# Fitting a minibinder to a glycosyl-hydrolase 97 domain protein

The starting design was a 94-residue minibinder, modelled against a glycosyl-hydrolase 97 N-terminal domain-containing protein from Flavobacteriales.

Target sequence: MRPLLLAPLVVLVACSGAKDVPLAEWNSPFSVQAASIENDTLNVTVQYGGGFREHAFRLVADEAATKSLPRQLPIRIEHESNGDMGRALIAEERAFDLRHLRDPSQGRIVLHLTGWDSPLEYVYLQ

Starting binder: DEKEIEKELERHVKLIREAKEKKKKADEDEEDYLPFVFVFRKDKGGGKRIYTVYVEDPDEFREDFREMFKNGIISFEDFMKNFEEFLKKYFFNQ

Predicted complex (target, then binder):
């Protein structure tokens, strides 16, 4: 008894008629070379590859700080290269406003920036 | 002026090529080929953006610069200001 089962498996993934406009992914590589806080501003020196297009950086925080005192809040910077294929190594300072991260019940918060090993203390007076 | 930009770009490419040949000839014991490094700085909102370009092939440098200029990343003034300082340092150790 010889079951001969030769089935050509043709898996066609039908493309929908949905929008084909590419979306920003915000996952382009970079490194943090320096970070400090002055007043309400986080200053970060970023280093990345490029040279043909402008790049974008944004600050993202976790939904909630810890309940410890002082509170601890993980943050990260996300990078969008806009498809830049340039071969230059670029270093620059980027500034991020921290006022939206204030804990209204406290006068300070400790920020933990991904890629930077030193905690960053944000001290504000409200 | 686009013609003047191309003329200066070709002059710079020639100088980089000559510098590579001169360095290679002067240091026959070192097998490691180090790229020439072109550094330029551009003022960006309260700080400077530093571009470091590793020049392993002068023809690739030419194409990269053209792309940077086409996309408004570098101006002709920025190129000329920073490239003259590079050549001075590399050729004359100054």
């Amino acid at each position: 008894m010889r079951p001969l089962l030769l089935a050509p498996l043709v898996v066609l993934v039908a493309c929908s008629g949905a929008k084909d406009v590419p979306l920003a992914e915000w996952n382009s590589p970079f490194s943090v070379q320096a970070a400090s806080i002055e007043n309400d501003t986080l200053n970060v020196t970023v280093q990345y590859g490029g040279g043909f297009r402008e790049h974008a950086f944004r600050l993202v925080a976790d939904e909630a700080a810890t309940k410890s005192l002082p509170r601890q809040l993980p943050i990260r910077i996300e990078h969008e290269s806009n498809g830049d294929m340039g071969r230059a190594l670029i270093a620059e300072e980027r500034a991020f406003d921290l006022r939206h991260l204030r804990d209204p019940s406290q006068g300070r918060i400790v920020l933990h920036l991904t890629g930077w090993d030193s905690p960053l203390e944000y001290v504000y007076l409200q | 002026d686009e013609k003047e930009i191309e003329k200066e770009l070709e002059r710079h490419v020639k100088l980089i090529r000559e510098a590579k040949e001169k360095k290679k000839k002067a240091d026959e014991d070192e097998e490691d080929y180090l790229p020439f490094v072109f550094v330029f700085r551009k003022d960006k909102g309260g700080g400077k953006r530093i571009y470091t370009v590793y020049v392993e092939d002068p023809d690739e440098f030419r194409e990269d610069f053209r792309e940077m200029f086409k996309n408004g990343i570098i101006s002709f003034e920025d190129f000329m200001k920073n490239f003259e300082e590079f050549l001075k340092k590399y050729f004359f150790n100054q």

The binder's second strand paired with a target strand, with backbone hydrogen bonds from Ile50 to target Ala91 and from Thr52 to target Leu89. On that same binder strand, Arg49 formed salt bridges with target Glu54 and Glu92, while Tyr51 lay against target Gly51 and Ile90. The binder's second helix and the following loop gathered around target Phe52, and the helix's Glu60 and Asp64 paired with target Arg87.

All structures and outcomes here were computed, not measured in an experiment. In each round, a script made one substitution in the running best.

## The helices and target Phe52

Round 1 put alanine in place of Phe86, a residue in the binder's third helix with no consistent target contact. This likely made it a much tighter binder than the starting design. Ala86 had no consistent contact either, while binder Asn71 lost its hydrogen bond to the backbone of target Phe52 and binder Ile73 left target Gly51. The contacts did not explain the gain. Ala86 was carried forward in the running best.

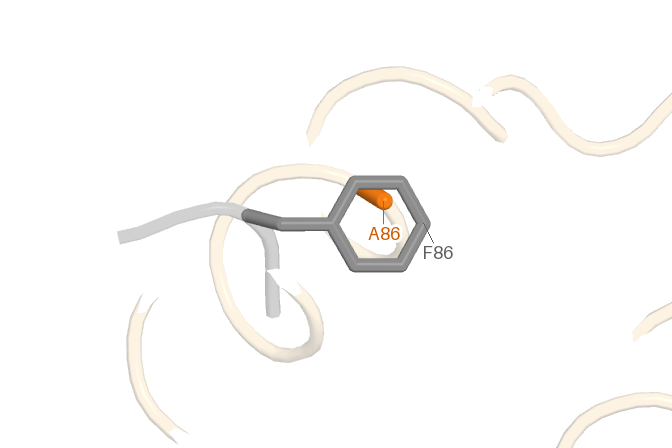
Alanine in place of binder Phe86, with the old side chain gray and the new one orange; target residues, blue in close-ups, are too distant to appear here. Each close-up shows one of several predicted models, with close polar atoms joined by dashes; the text goes by what most predictions agree on, which may be fewer bonds.

Round 2 tried lysine in place of Asn71, a second-helix residue that now only grazed target Phe52. There was reason to expect much weaker binding. The variant could not be placed reliably on the target, perhaps because a long, charged side chain fitted poorly beside the aromatic ring.

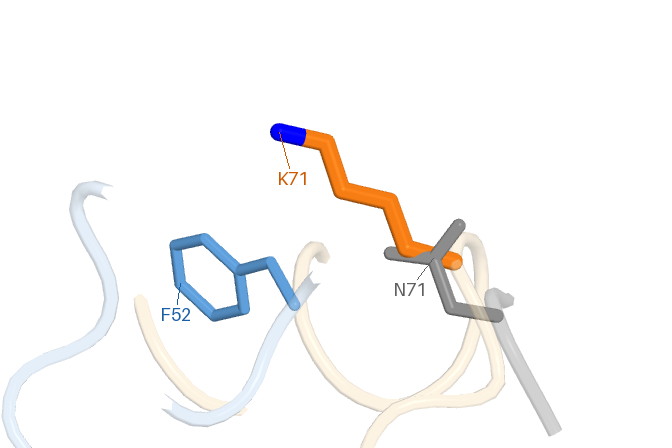
Lysine in place of binder Asn71 near target Phe52, overlaid on the earlier design's pose.

Round 3 put leucine in place of Met68, which rested on target Phe52 from the same helix. The predicted outcome was a much less stable complex. Leu68 touched target Gly51 instead, although binder Asn71 regained its hydrogen bond. Both side chains are hydrophobic, but branched leucine may have lacked methionine's flexible reach to the ring.

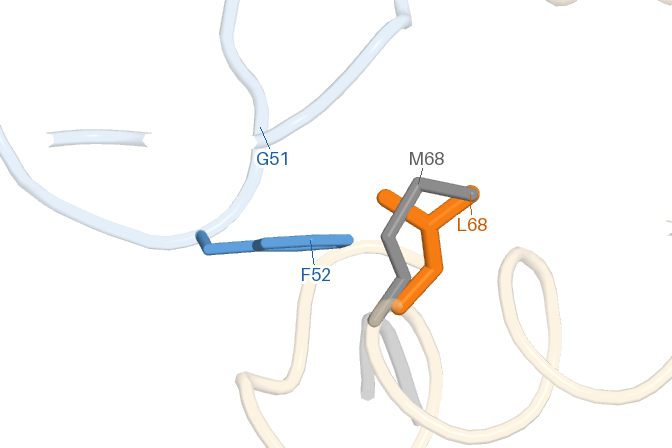
Leucine in place of binder Met68, with target Gly51 and Phe52.

## Where the second strand meets the second helix

Round 4 introduced glutamine in place of Tyr51, the strand residue lying against target Ile90. Following this change, the modelled complex showed sharply impaired binding. No dependable arrangement emerged, suggesting that a flexible amide could not replace a broad ring against this nonpolar patch.

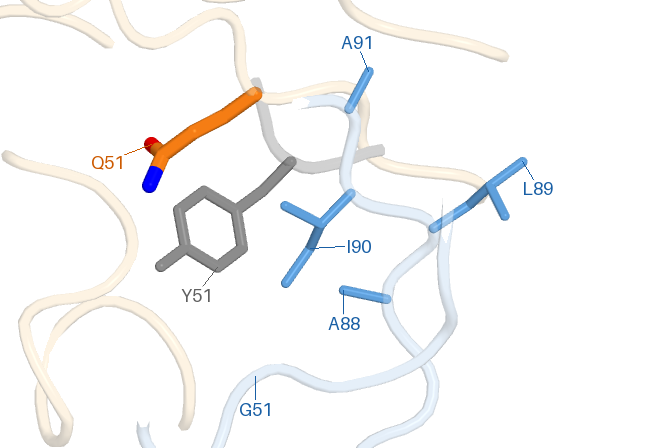
Glutamine in place of binder Tyr51, with target Gly51 and Ala88 through Ala91.

Round 5 put isoleucine in place of Asp64, a helix residue that touched target Phe52 and formed a salt bridge with target Arg87. With isoleucine there, predicted binding fell steeply. Ile64 met target Ala88, and the binder shifted, picking up some contacts but losing the backbone bonds to target Leu89 and Ala91. The charge pair had probably helped to position it.

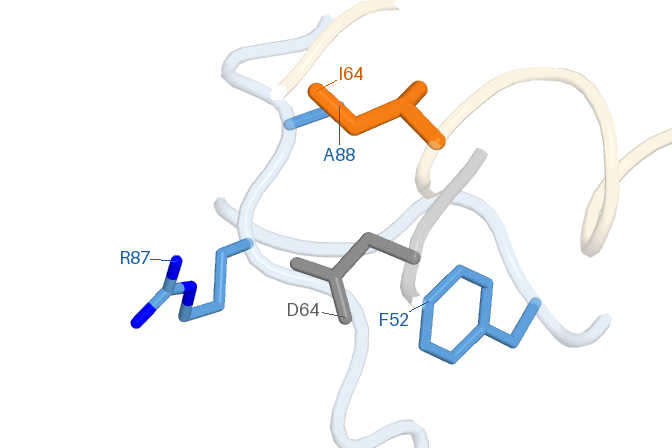
Isoleucine in place of binder Asp64, with target Phe52, Arg87 and Ala88.

Round 6 tried tyrosine in place of Asn71, at the fringe of target Phe52. This likely made the binder far looser than the running best. Two aromatic rings can stack, but no convincing bound position was found. Like lysine, tyrosine may have been too large for the spot.

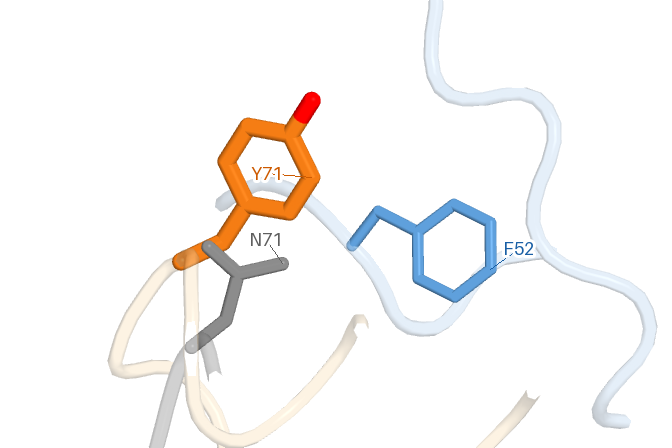
Tyrosine in place of binder Asn71, with target Phe52.

Round 7 put proline in place of Arg49, which bridged target Glu54 and Glu92 and leaned on target Ile90, near the target's like-charged Arg94. Much weaker binding was to be expected, and the variant had no reliable placement. Proline removes both the charge and a backbone hydrogen-bond donor, so it may have distorted the strand as well as erasing the salt bridges.

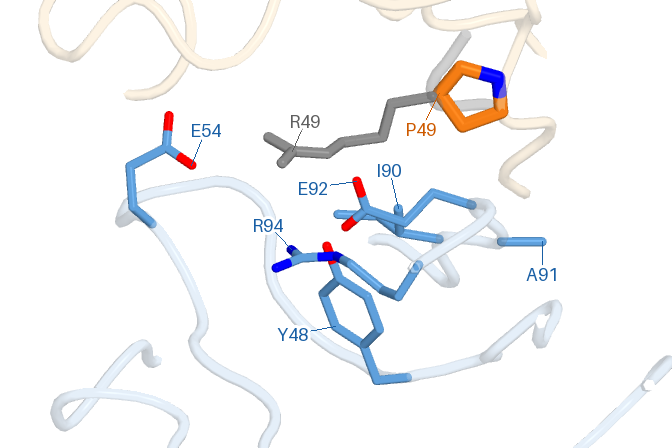
Proline in place of binder Arg49, with target residues including Glu54, Ile90, Glu92 and Arg94.

Round 8 placed valine at Tyr54, farther along the binder strand, where the ring touched target Leu89. The computed outcome was a complex of about the same stability. Val54 made no lasting target contact, so the ring's contact appeared dispensable. The running best kept tyrosine.

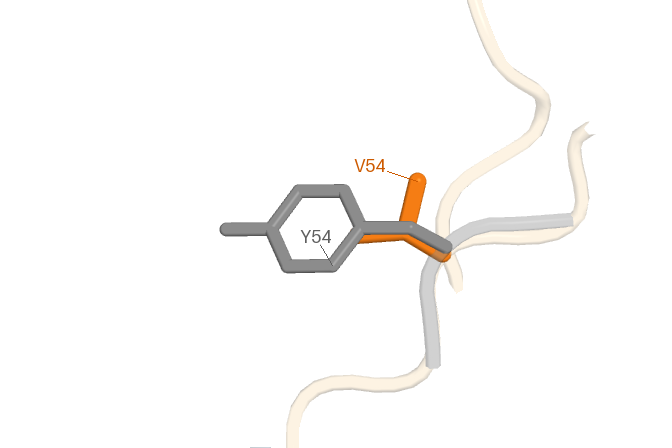
Valine in place of binder Tyr54, with the old binder overlaid on the new pose and no target residue near enough to draw.

Round 9 tried leucine in place of Asp64, the partner of target Phe52 and Arg87. Afterward, the complex showed greatly impaired predicted binding. Leu64 touched target Gly51 and Phe52, and binder Asn71 and Ile73 gained contacts. However, the Arg87 salt bridge was gone, binder Met68 left target Phe52, and binder Lys44 lost a salt bridge to target Glu54. As with isoleucine, hydrophobic contact seemed a poor trade for the charge.

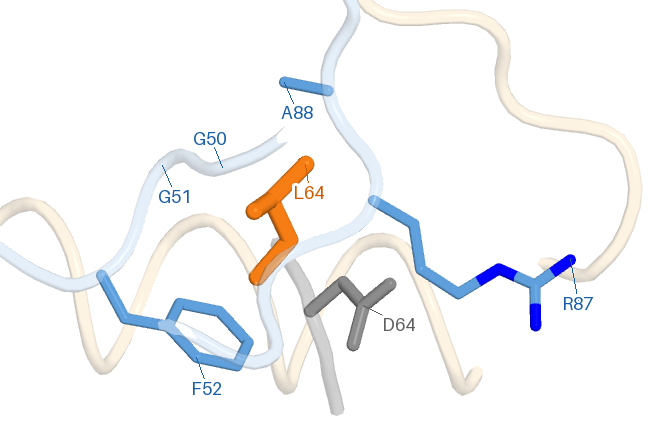
Leucine in place of binder Asp64, with target residues including Gly51, Phe52 and Arg87.

Round 10 put phenylalanine in place of Thr52, whose backbone bonded to target Leu89. With it in place, modelled binding stayed roughly level. The new residue kept that bond and added side-chain contact with the same leucine, which suggested that the backbone did the important work here. The substitution was not kept.

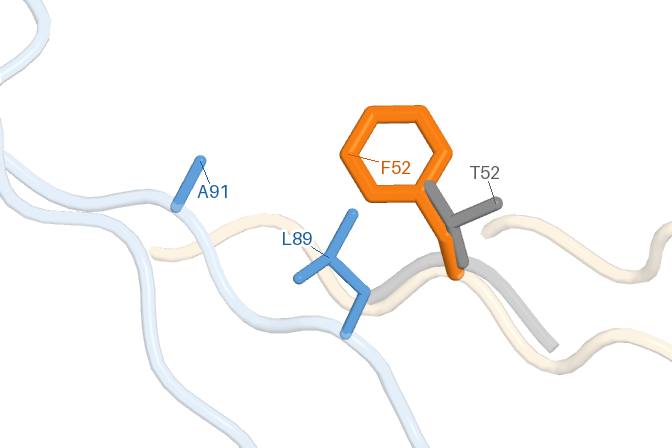
Phenylalanine in place of binder Thr52, with target Leu89 and Ala91.

## Around the target's charged residues

Round 11 introduced histidine in place of Arg49, the link to target Glu54 and Glu92. The result was likely a far looser binder than the running best. His49 held no consistent target contact, probably because it was too short, and too seldom charged, to engage the glutamates.

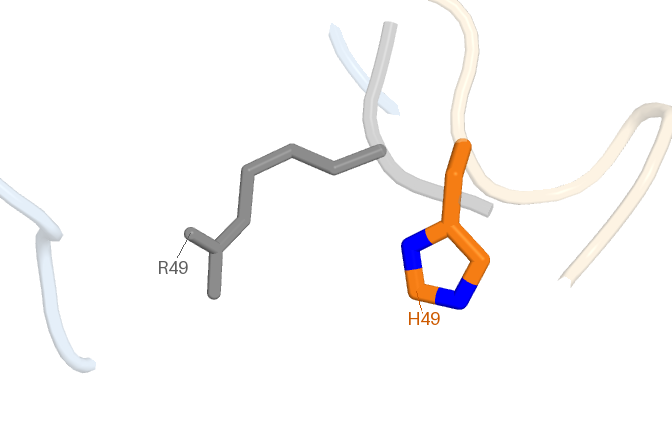
Histidine in place of binder Arg49, with the old binder overlaid on the new pose and no target residue near enough to draw.

Round 12 put arginine in place of Tyr51, against target Ile90. There was reason to expect a large loss of binding strength. As with glutamine, no trustworthy pose emerged, again suggesting that this patch preferred a ring to a flexible polar chain.

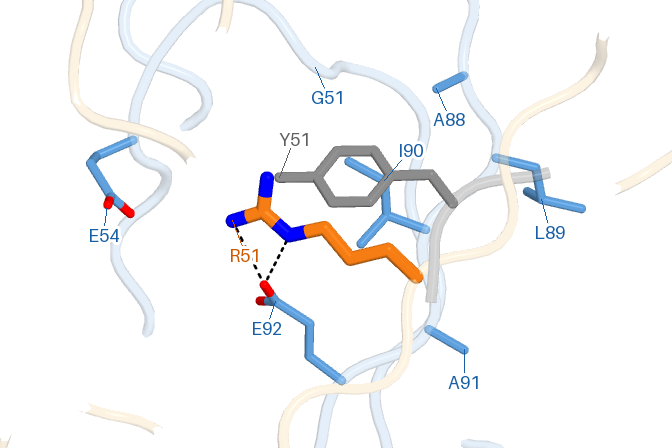
Arginine in place of binder Tyr51, with target residues including Gly51, Glu54, Ile90 and Glu92.

Round 13 tried glutamate in place of Arg49, reversing the charge that faced target Glu54 and Glu92. The predicted outcome was a strongly destabilized complex. Glu49 still touched target Glu92, but now negative charge met negative charge. All three replacements pointed to a need for arginine's salt bridges.

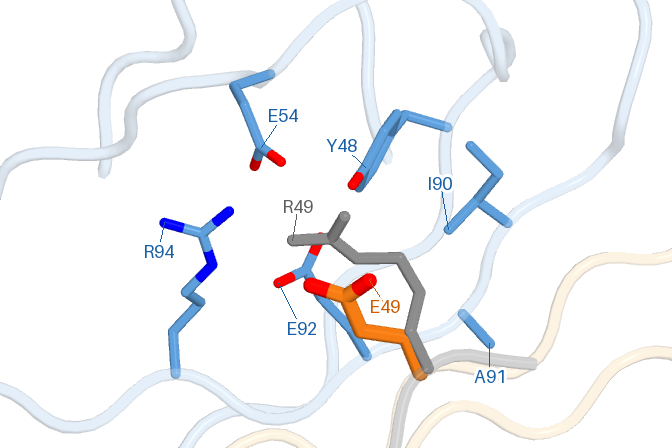
Glutamate in place of binder Arg49, with target residues including Glu54, Glu92 and Arg94.

Round 14 put aspartate in place of Phe61, a second-helix residue with no persistent target contact. Following the substitution, computed binding was severely impaired. Asp61 had no persistent contact either, and binder Ile73 regained target Gly51, so the contacts offered no explanation. The ring may have supported the binder's own fold.

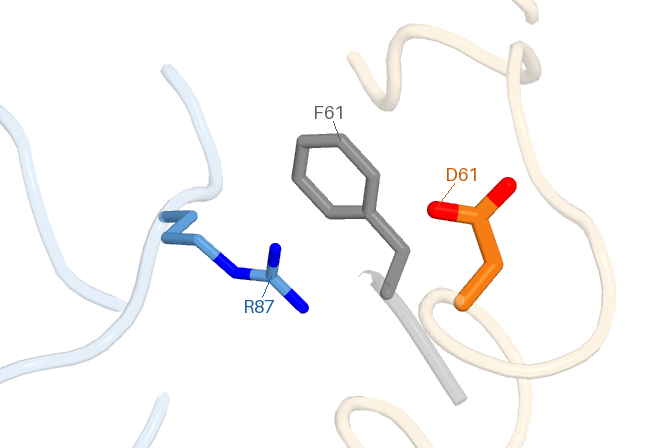
Aspartate in place of binder Phe61, with target Arg87.

Round 15 tried tyrosine in place of Lys44, which reached from the binder's first strand to form a salt bridge with target Glu54. With tyrosine there, predicted binding held about level. Tyr44 lay against the same glutamate and hydrogen-bonded to it, apparently a fair exchange, while binder Ile73 again met target Gly51. The running best kept lysine.

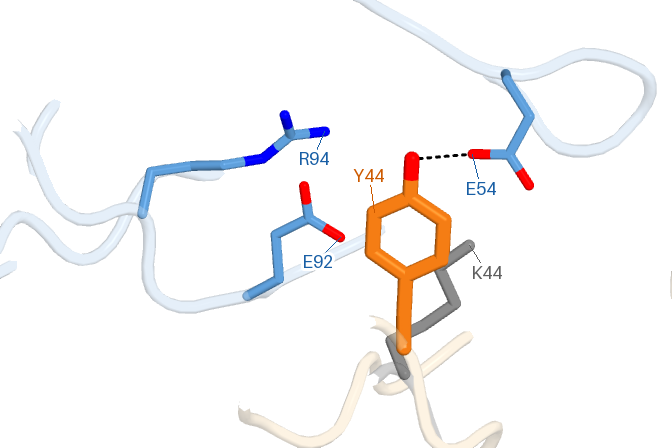
Tyrosine in place of binder Lys44, with target Glu54, Glu92 and Arg94.

## The helical side of the interface

Round 16 put asparagine in place of Lys89, a third-helix residue without a regular target contact. This likely made the binder tighter than the running best. Asn89 also lacked such a contact, leaving the gain unexplained at the interface. It was carried forward alongside Ala86.

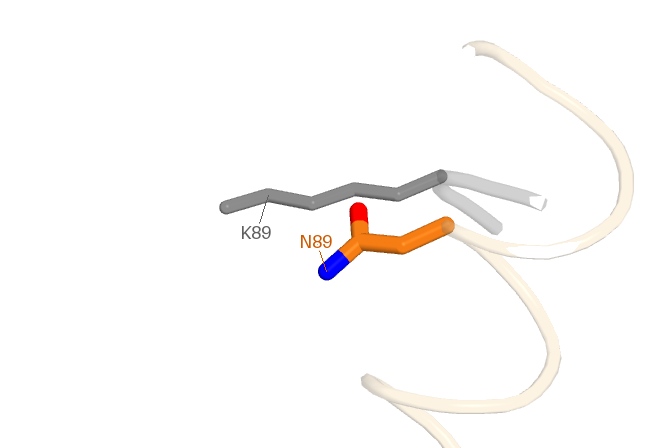
Asparagine in place of binder Lys89, with no target residue near enough to draw.

Round 17 tried lysine in place of Asn71 in this new background, where the asparagine hydrogen-bonded to the backbone of target Phe52. Binding was expected to be much weaker. Once more, the lysine variant could not be placed with confidence, consistent with a site suited to a compact, neutral amide.

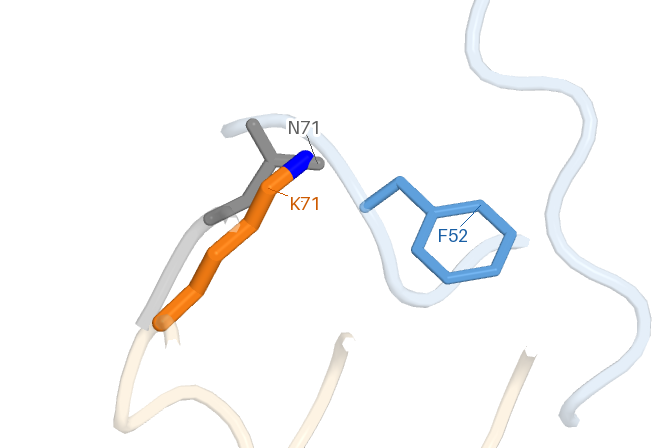
Lysine in place of binder Asn71, with target Phe52.

## The whole interface

The best design came from round 16, with alanine in place of Phe86 and asparagine in place of Lys89. It was predicted to bind far better than the starting design, through a confidently modelled interface.

Final binder: DEKEIEKELERHVKLIREAKEKKKKADEDEEDYLPFVFVFRKDKGGGKRIYTVYVEDPDEFREDFREMFKNGIISFEDFMKNFEEALKNYFFNQ

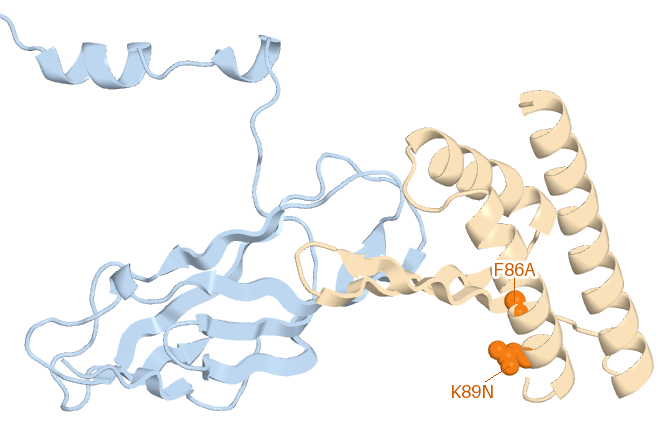
The final complex, with the target pale blue, the binder pale orange and the substituted side chains, Ala86 and Asn89, as orange spheres.

The predictions favored a binder strand whose backbone, at positions 50 and 52, paired with target Ala91 and Leu89. That strand did best with a long, positive arginine at 49 for target Glu54 and Glu92, and an aromatic tyrosine at 51 for target Ile90. On the binder's second helix, the favored residues were acidic Asp64 for target Arg87, flexible Met68 against target Phe52, and compact Asn71 for that residue's backbone. Binder Phe61, which touched target Arg87 in the final model, was also worth keeping.

On the binder, the predictions argued against proline, histidine or an acid at 49, flexible polar chains at 51, aspartate at 61, branched hydrophobic residues at 64, leucine at 68 and larger side chains at 71. Positions 44, 52 and 54 each tolerated the one substitution tried. Both predicted gains came from the third helix, so the favored course was to preserve the central contacts while also exploring positions that did not touch the target.